The target is the phosphocarrier protein HPr from Bacillota.

Target sequence: MEKNSVVKQKVVVANKTGLHARPASMFVEMAKKYDADIKVVKDSQEINAKSIIGLMSLGIDQNTEITILAKGADASQAVDALVGLIEDKFGEKN

Starting nanobody, numbered sequentially: EVQLLESGGGEVQPGGSLRLSCAASGFTISGDIMSWYRQAPGKQREWVSVIFTNGRTYYAESVKGRFTISRDNAKNTLYLQMSSLRAEDTAVYYCAKDDPDSEDGLEYWGQGTLVTVKP

This is the structural model for those sequences.
């Protein structure tokens, strides 16, 4: 079902910094390791997960729920890695 | 001072195995995201694997199923177990620390250890 399959997962950004500064850079760089078309959705706004400018424009602060959407052959691995990075709080110690 | 010291590189035949070590000092490796990268002569450094603070691991497609990243928190040491080695795995391997809390926000790197897979 590759043509119509979208891997979708909700996740809360719990790290103190949110998706700003180094965490935003880490998120974008992780997304770029995968071929899949990856989007981040907040409050019905959707942006390309591989765009640092787009990601930062969403204003994703601590405790914000986002949805990660991915389409492509490696979409499941991409979402798993990105959700894992978020759940690991980008390595922040707060 | 953060220091990372890679070791365990060497020459190996195709299909062989090696285990690389990265001794860390100046921080506790379980508290940070740790990665392996490699750089073949004349090529850009490429990501190999990562272990998150919660123990989740991820791999570049070219090494998935052949390499295993792990750590021993008691020894403050990161490992890369490499098996089924191929000529294209020949590179200098680096461990790296990334910590968004750090004052500088910089990624820290070791000096590398050379792995040569003979043709």
């Amino acid at each position: 079902m590759e043509k119509n399959s979208v891997v979708k997962q909700k996740v809360v950004v719990a790290n103190k910094t949110g998706l700003h500064a180094r965490p935003a850079s880490m998120f974008v760089e992780m997304a770029k390791k995968y071929d899949a078309d990856i989007k981040v959705v907040k409050d019905s706004q959707e942006i390309n997960a591989k765009s640092i400018i787009g990601l930062m424009s969403l204003g994703i602060d601590q405790n914000t729920e986002i949805t990660i959407l991915a389409k492509g052959a490696d979409a499941s691995q991409a979402v798993d890695a990105l959700v894992g990075l978020i759940e690991d709080k980008f390595g922040e110690k707060n | 001072e953060v220091q990372l010291l890679e070791s365990g590189g060497g020459e190996v035949q195709p299909g062989g195995s090696l285990r690389l070590s990265c001794a860390a000092s100046g921080f506790t490796i379980s508290g940070d995201i740790m990665s392996w990268y490699r750089q073949a002569p004349g090529k850009q450094r490429e990501w190999v694997s990562v272990i998150f603070t919660n123990g989740r691991t991820y791999y570049a497609e070219s090494v998935k199923g052949r390499f295993t990243i792990s750590r021993d928190n008691a020894k403050n040491t990161l490992y890369l177990q490499m098996s089924s080695l191929r000529a294209e795995d020949t590179a200098v391997y680096y461990c790296a620390k990334d910590d968004p809390d750090s004052e500088d926000g910089l990624e820290y790197w070791g000096q590398g250890t050379l792995v040569t897979v003979k043709p």

All structures and binding effects here are model predictions, so experiments might show something different.

## Mutant 1

The binder receives Gly31Tyr, Asn54His, Tyr58Met and Pro100His. Gly31 grazes the target, Asn54 hydrogen-bonds to target Asp88, Tyr58 lies on target Asp80 and Ala81, and Pro100 nestles among target Arg22, Met26, Phe90 and their neighbors.

Given these substitutions, the mutant is expected to bind far less well than the baseline, here the starting design. It has no reliable modelled pose, and no single substitution can be blamed.

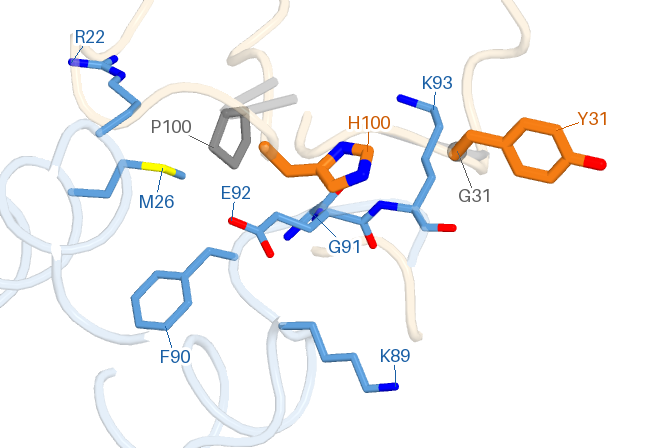
Pro100His and Gly31Tyr overlaid on the baseline pose near target Arg22, Met26, Phe90 and Lys93, with old side chains gray, new ones orange and target residues blue. Dashes in these pictures mark polar contacts in a single prediction; the discussion ignores those that don't recur across predictions.

## Mutant 2

This mutant combines Phe52Tyr, Tyr58Phe and Glu107Lys. Binder Phe52 rests against target Met30, Gly84, Leu85 and Asp88, Tyr58 hydrogen-bonds to the backbone of target Asp80, and Glu107 forms a salt bridge with target Arg22.

According to the prediction, the binder now holds the target far better, and this becomes the baseline. Tyr52 keeps its packing and adds a hydrogen bond to the backbone of target Ala81. Phe58 packs without the old hydrogen bond, and Lys107 pairs with target Glu29. A better anchored ring and a new charge partner may both help, though their effects are not separated.

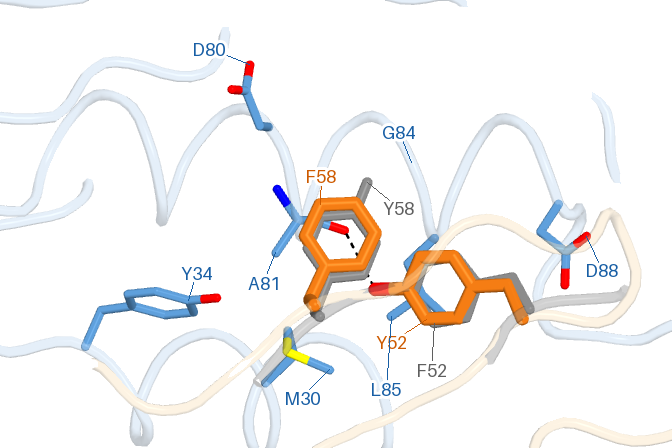
Phe52Tyr and Tyr58Phe beside target Met30, Asp80, Ala81 and Leu85.

## Mutant 3

The substitutions are Phe58Tyr, Glu103Arg and Leu106Ala. Binder Phe58 covers target Asp80 and Ala81, Glu103 shares a backbone hydrogen bond with target Arg22, and Leu106 has no lasting contact.

The predicted effect on binding is strongly unfavorable. No dependable pose emerges, but the restored hydroxyl or a positive charge near target Arg22 could be responsible.

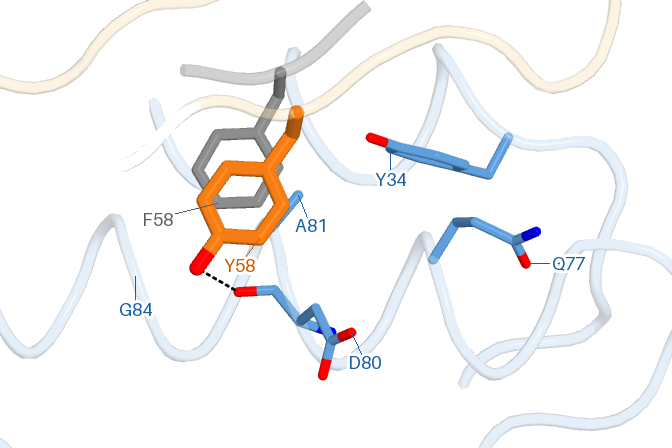
Phe58Tyr near target Tyr34, Asp80 and Ala81.

## Mutant 4

Ile33Val, Tyr52Pro and Asp99Ile come together. Binder Ile33 touches target Phe90 and Gly91, Tyr52 sits against target Met30 and Leu85, and Asp99 brushes target Arg22.

The short version: binding is predicted to be much worse. The binder cannot be placed with confidence. Proline removes an aromatic ring and constrains the backbone, making it a plausible but unproven cause.

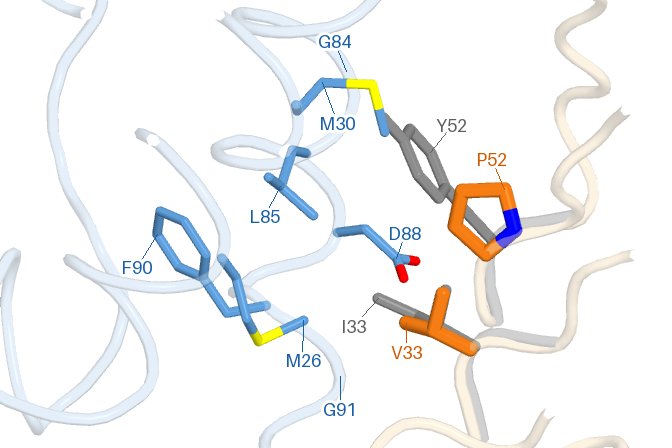
Tyr52Pro and Ile33Val overlaid on the baseline pose near target Met30, Leu85 and Phe90.

## Mutant 5

Thr53Lys replaces a binder residue that hydrogen-bonds to target Asp88 through both backbone and side chain.

With this substitution, binding is expected to fall short of the baseline. Lys53 keeps the backbone bond and reaches target Gly91 and Glu92, but loses the side-chain bond to Asp88. A short hydroxyl group seems to suit that carboxylate better than a long, flexible cation.

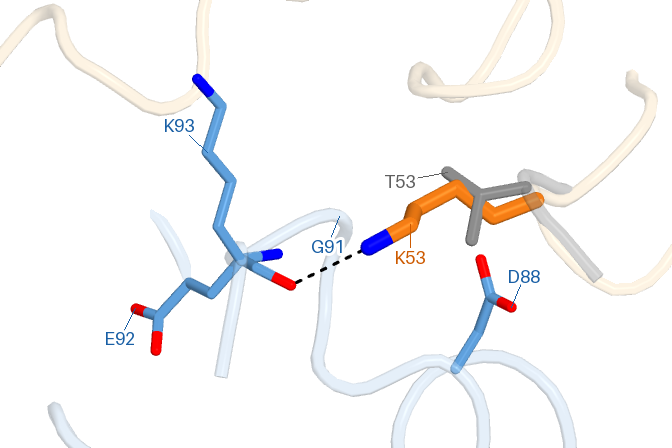
Thr53Lys with target Asp88, Gly91 and Glu92.

## Mutant 6

Ile29Val accompanies three reversions: Tyr52Phe, Phe58Tyr and Lys107Glu. Binder Ile29 has no regular partner, Tyr52 and Phe58 both meet target Ala81, and Lys107 pairs with target Glu29.

The prediction makes this binder far worse at holding the target. The hydrogen bond to target Ala81 and the Glu29 salt bridge disappear. The original bonds to target Asp80 and Arg22 return but apparently do not compensate.

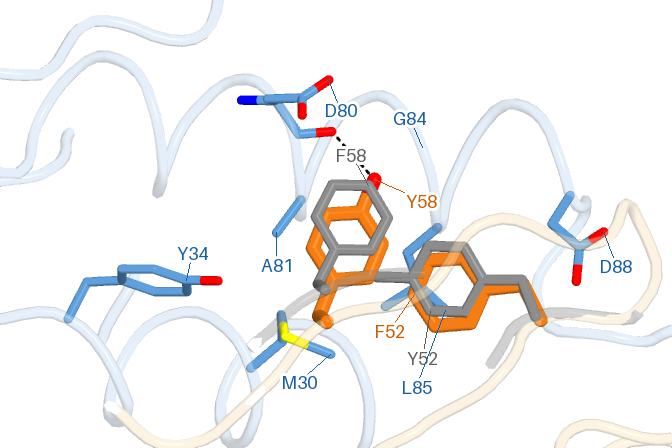
Tyr52Phe and Phe58Tyr beside target Met30, Asp80 and Ala81.

## Mutant 7

Glu103Asp shortens a binder residue whose backbone hydrogen-bonds to that of target Arg22.

The computed effect on binding is about neutral, and the baseline keeps Glu103. Asp103 only skims target Ala21 and Arg22, suggesting that the backbone bond is worth little in this setting.

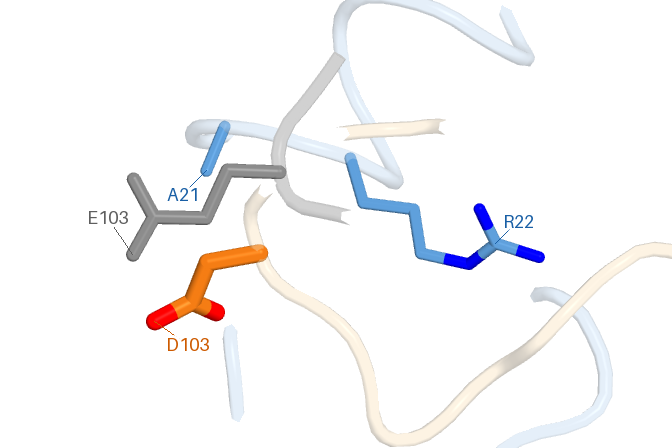
Glu103Asp next to target Ala21 and Arg22.

## Mutant 8

The binder receives Gly31Asp, Asp32Ser, Asn54Tyr and Leu106Ala. Gly31 grazes target Gly91 and Asn54 hydrogen-bonds to target Asp88, while Asp32 and Leu106 lack stable contacts.

In short, better binding is predicted, and all four carry forward. Asp31 forms a salt bridge with target Lys93. Tyr54 spreads over target Gly84, Glu87 and Asp88 and hydrogen-bonds to the Gly84 backbone. These gains probably outweigh the loss of a salt bridge between binder Arg56 and target Glu87.

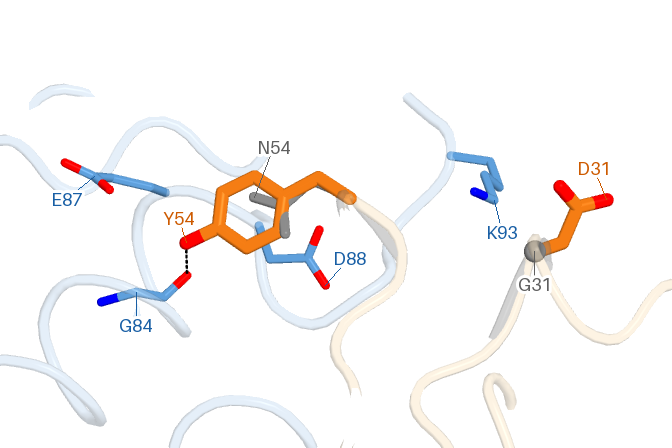
Asn54Tyr and Gly31Asp with target Gly84, Glu87, Asp88 and Lys93.

## Mutant 9

Ile29Val trims a CDR1 residue that has no persistent contact with the target.

Given this substitution, the mutant is expected to roughly equal the baseline in binding, and Ile29 stays. Val29 makes no lasting contact either, which probably explains the indifference.

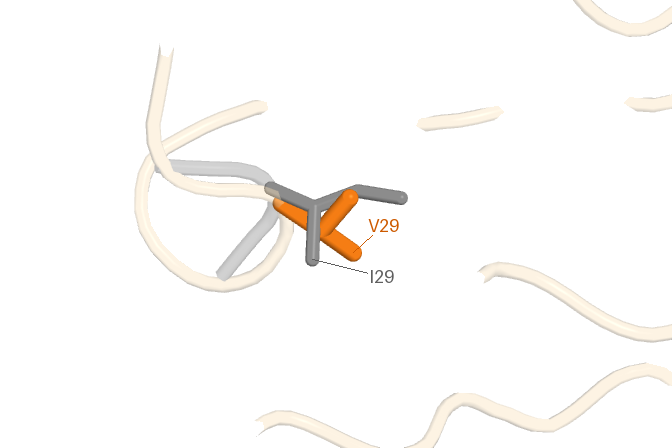
Ile29Val, with no target residue near enough to draw.

## Mutant 10

The substitutions are Phe58Met, Ser102Ala and Asp104Arg. Binder Phe58 lies on target Asp80 and Ala81, Ser102 brushes target Arg22, and Asp104 has no regular partner.

According to the prediction, the binder's hold becomes far weaker. Without a trustworthy pose, the lost ring and the charge reversal in CDR3 are only candidate explanations.

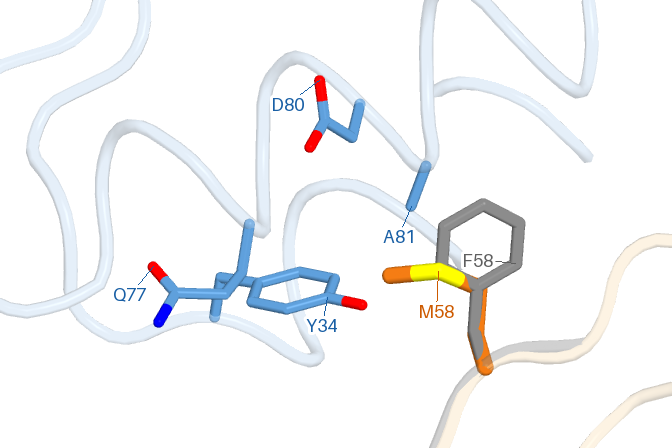
Phe58Met overlaid on the baseline pose near target Tyr34, Asp80 and Ala81.

## Mutant 11

Gly105Pro changes a CDR3 residue that lightly touches target Arg22 and Ser25.

The predicted effect on binding is favorable, and Pro105 joins the baseline. The proline makes no stable contact itself, but binder Glu103 and Ala106 now lean on target Arg22, and Glu103 hydrogen-bonds to target Ser25. Binder Asp31 loses its packing against target Lys93. Proline may stiffen the loop in a shape that presents its neighbors to the target.

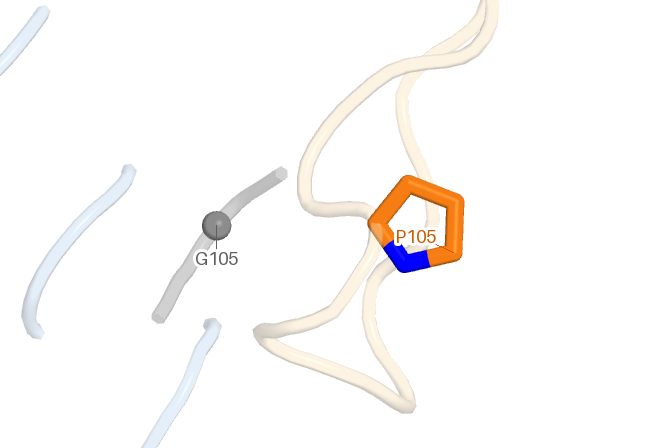
Gly105Pro, with the earlier binder overlaid on the mutant's pose and no target residue near enough to draw.

## Mutant 12

Asp31Gly, Tyr52Phe, Tyr54Asn and Lys107Glu restore four starting residues. Binder Asp31 skims target Gly91, the tyrosines hydrogen-bond to target Ala81 and Gly84, and Lys107 pairs with target Glu29 near Arg22.

The short version: much worse binding is expected. No reliable pose is found, though losing two hydroxyl anchors and a salt bridge together could account for the drop.

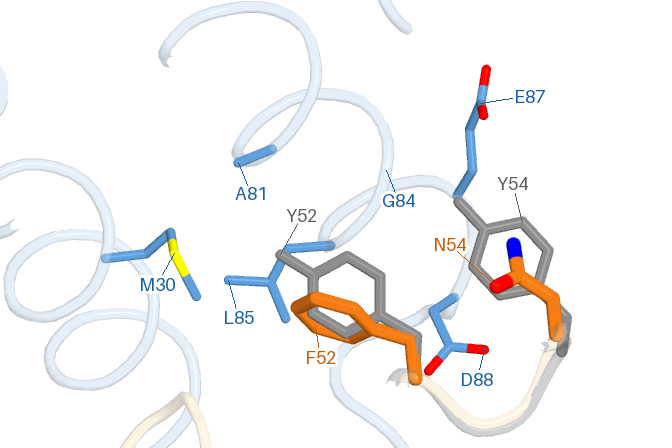
Tyr52Phe and Tyr54Asn overlaid on the baseline pose near target Ala81, Gly84 and Asp88.

## Mutant 13

Pro100His replaces a binder residue resting on target Gly91 and Glu92.

With this substitution, binding is expected to fall far below the baseline. His100 contacts target Arg22 instead, while binder Asp98 and Glu103 lose their packing against target Met26 and Arg22, respectively. The compact, rigid proline probably helps organize CDR3.

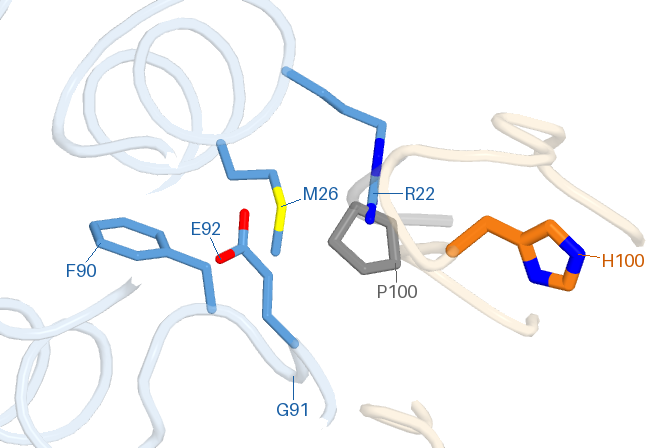
Pro100His among target Arg22, Met26, Gly91 and Glu92.

## Mutant 14

Tyr54Phe removes the hydroxyl from a binder ring that covers target Gly84, Glu87 and Asp88 and hydrogen-bonds to the Gly84 backbone.

The prediction makes the binder worse at holding the target. Phe54 retains contact only with target Asp88, so the hydroxyl appears to pin the ring across the helix.

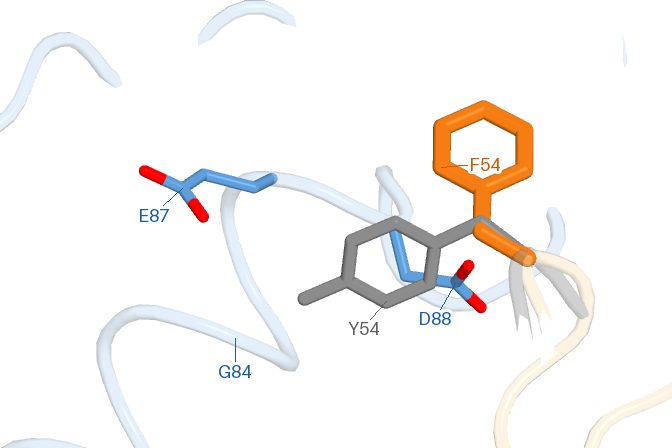
Tyr54Phe beside target Gly84, Glu87 and Asp88.

## Mutant 15

This mutant combines Val50Phe, Phe58Tyr and Lys107Gly. Binder Val50 just reaches target Met30, Phe58 covers target Asp80 and Ala81, and Lys107 pairs with target Glu29.

The computed effect on binding is strongly unfavorable, and the pose is uncertain. Crowding at position 50, the added hydroxyl and the missing lysine could each contribute.

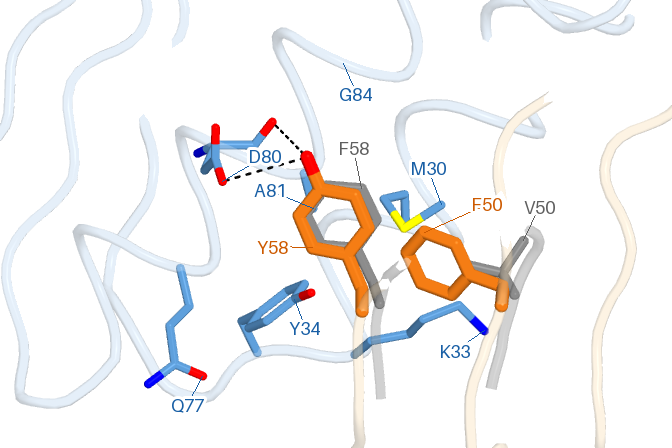
Phe58Tyr and Val50Phe near target Met30, Lys33, Asp80 and Ala81.

## Mutant 16

The substitutions are Tyr52Phe, Tyr54Asn, Glu103Asp and Ala106Glu. The binder's tyrosines hydrogen-bond to target Ala81 and Gly84, while Glu103 and Ala106 both engage target Arg22.

In short, far worse binding is predicted. Both hydroxyl bonds vanish, Asp103 has no steady partner, and Glu106 only grazes target Arg22. Binder Arg56 regains target Glu87, apparently too little to offset losses in two loops.

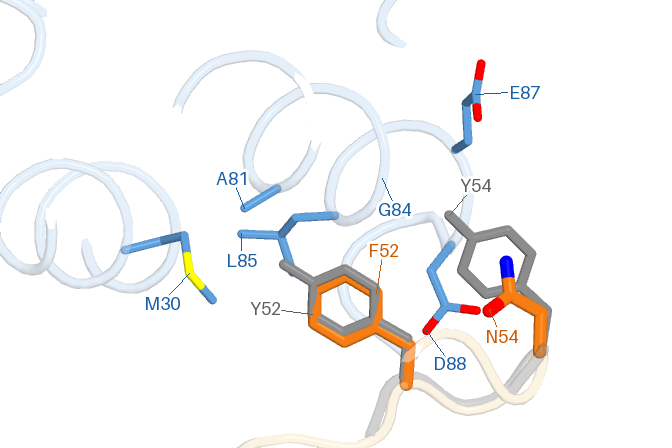
Tyr52Phe and Tyr54Asn with target Ala81, Gly84, Glu87 and Asp88.

## Mutant 17

Phe58Tyr, on its own, adds a hydroxyl to the binder ring lying on target Asp80 and Ala81.

Given this substitution, the mutant is expected to bind far less well than the baseline. No dependable pose shows why. Tyr58 can hydrogen-bond to target Asp80 in earlier designs, so fitting the hydroxyl and stripping its water may cost more than that bond returns.

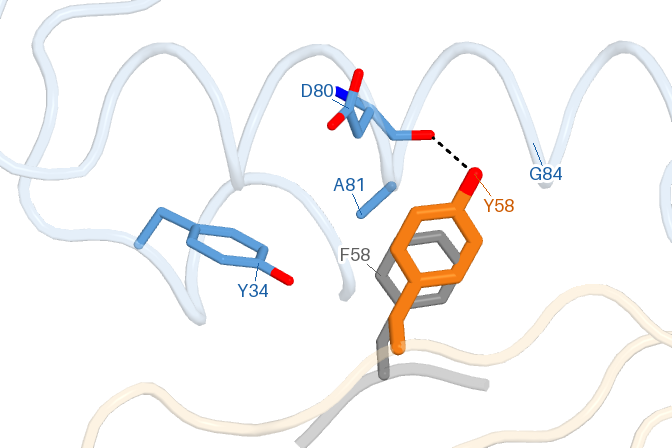
Phe58Tyr beside target Tyr34, Asp80, Ala81 and Gly84.

## Mutant 18

Asp98Asn neutralizes a binder residue that forms a salt bridge with target Arg22, touches target Met26 and sits near the like-charged target Glu29.

According to the prediction, the binder holds the target far less well. Asn98 merely brushes Met26, and binder Glu103 loses its packing on target Arg22 and its bond to target Ser25. The negative charge probably positions Arg22 for the rest of CDR3.

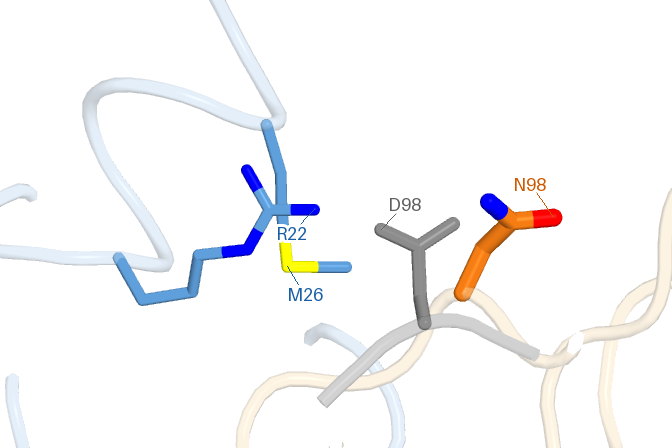
Asp98Asn with target Arg22 and Met26.

## Mutant 19

Asp31Gly, Tyr52Phe and Phe58Tyr come together. Binder Asp31 grazes target Gly91, Tyr52 hydrogen-bonds to target Ala81, and Phe58 rests on target Asp80 and Ala81.

The predicted effect on binding is strongly unfavorable, with no convincing pose. Mutant 17 suggests that Phe58Tyr alone could explain this.

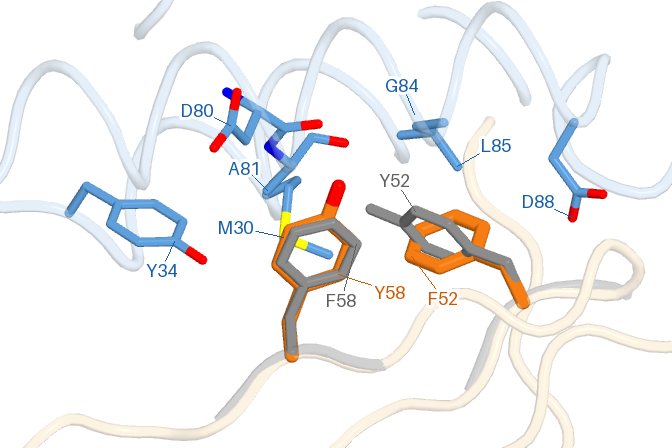
Tyr52Phe and Phe58Tyr overlaid on the baseline pose near target Met30, Asp80 and Ala81.

## What the predictions favor

The best design is mutant 11, predicted to bind far better than the start, with a confidently modelled interface. It carries Gly31Asp, Asp32Ser, Phe52Tyr, Asn54Tyr, Tyr58Phe, Gly105Pro, Leu106Ala and Glu107Lys.

Final sequence: EVQLLESGGGEVQPGGSLRLSCAASGFTISDSIMSWYRQAPGKQREWVSVIYTYGRTFYAESVKGRFTISRDNAKNTLYLQMSSLRAEDTAVYYCAKDDPDSEDPAKYWGQGTLVTVKP

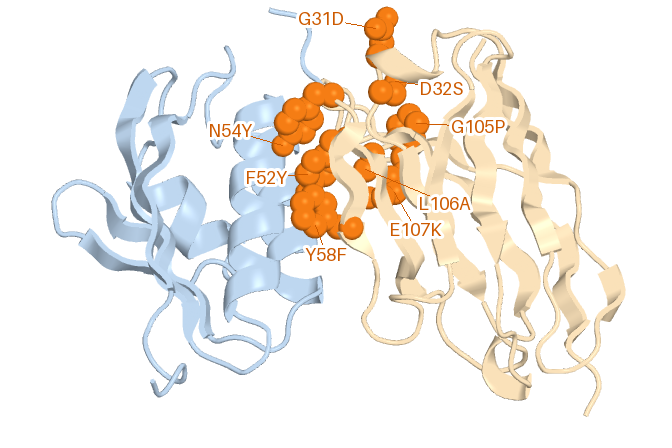
The final complex, with the target pale blue, the binder pale orange and side chains that differ from the start as orange spheres.

In CDR2, the predictions favor aromatic rings along the target helix from Asp80 to Asp88, with hydroxyls chosen site by site. Single substitutions support tyrosine at binder position 54, phenylalanine at 58 and threonine at 53, facing target Asp88. Binder Tyr52, bonded to target Ala81, is supported only by combined changes.

In CDR3, they favor a negative charge at 98 for target Arg22 and prolines at 100 and 105, probably to shape the loop. Binder Glu103 and Ala106 add contacts with Arg22, and Lys107 pairs with target Glu29, though their individual worth is less certain.

The substitutions to avoid are those that add a hydroxyl at binder position 58, remove it at 54, put lysine at 53, neutralize 98 or put histidine at 100.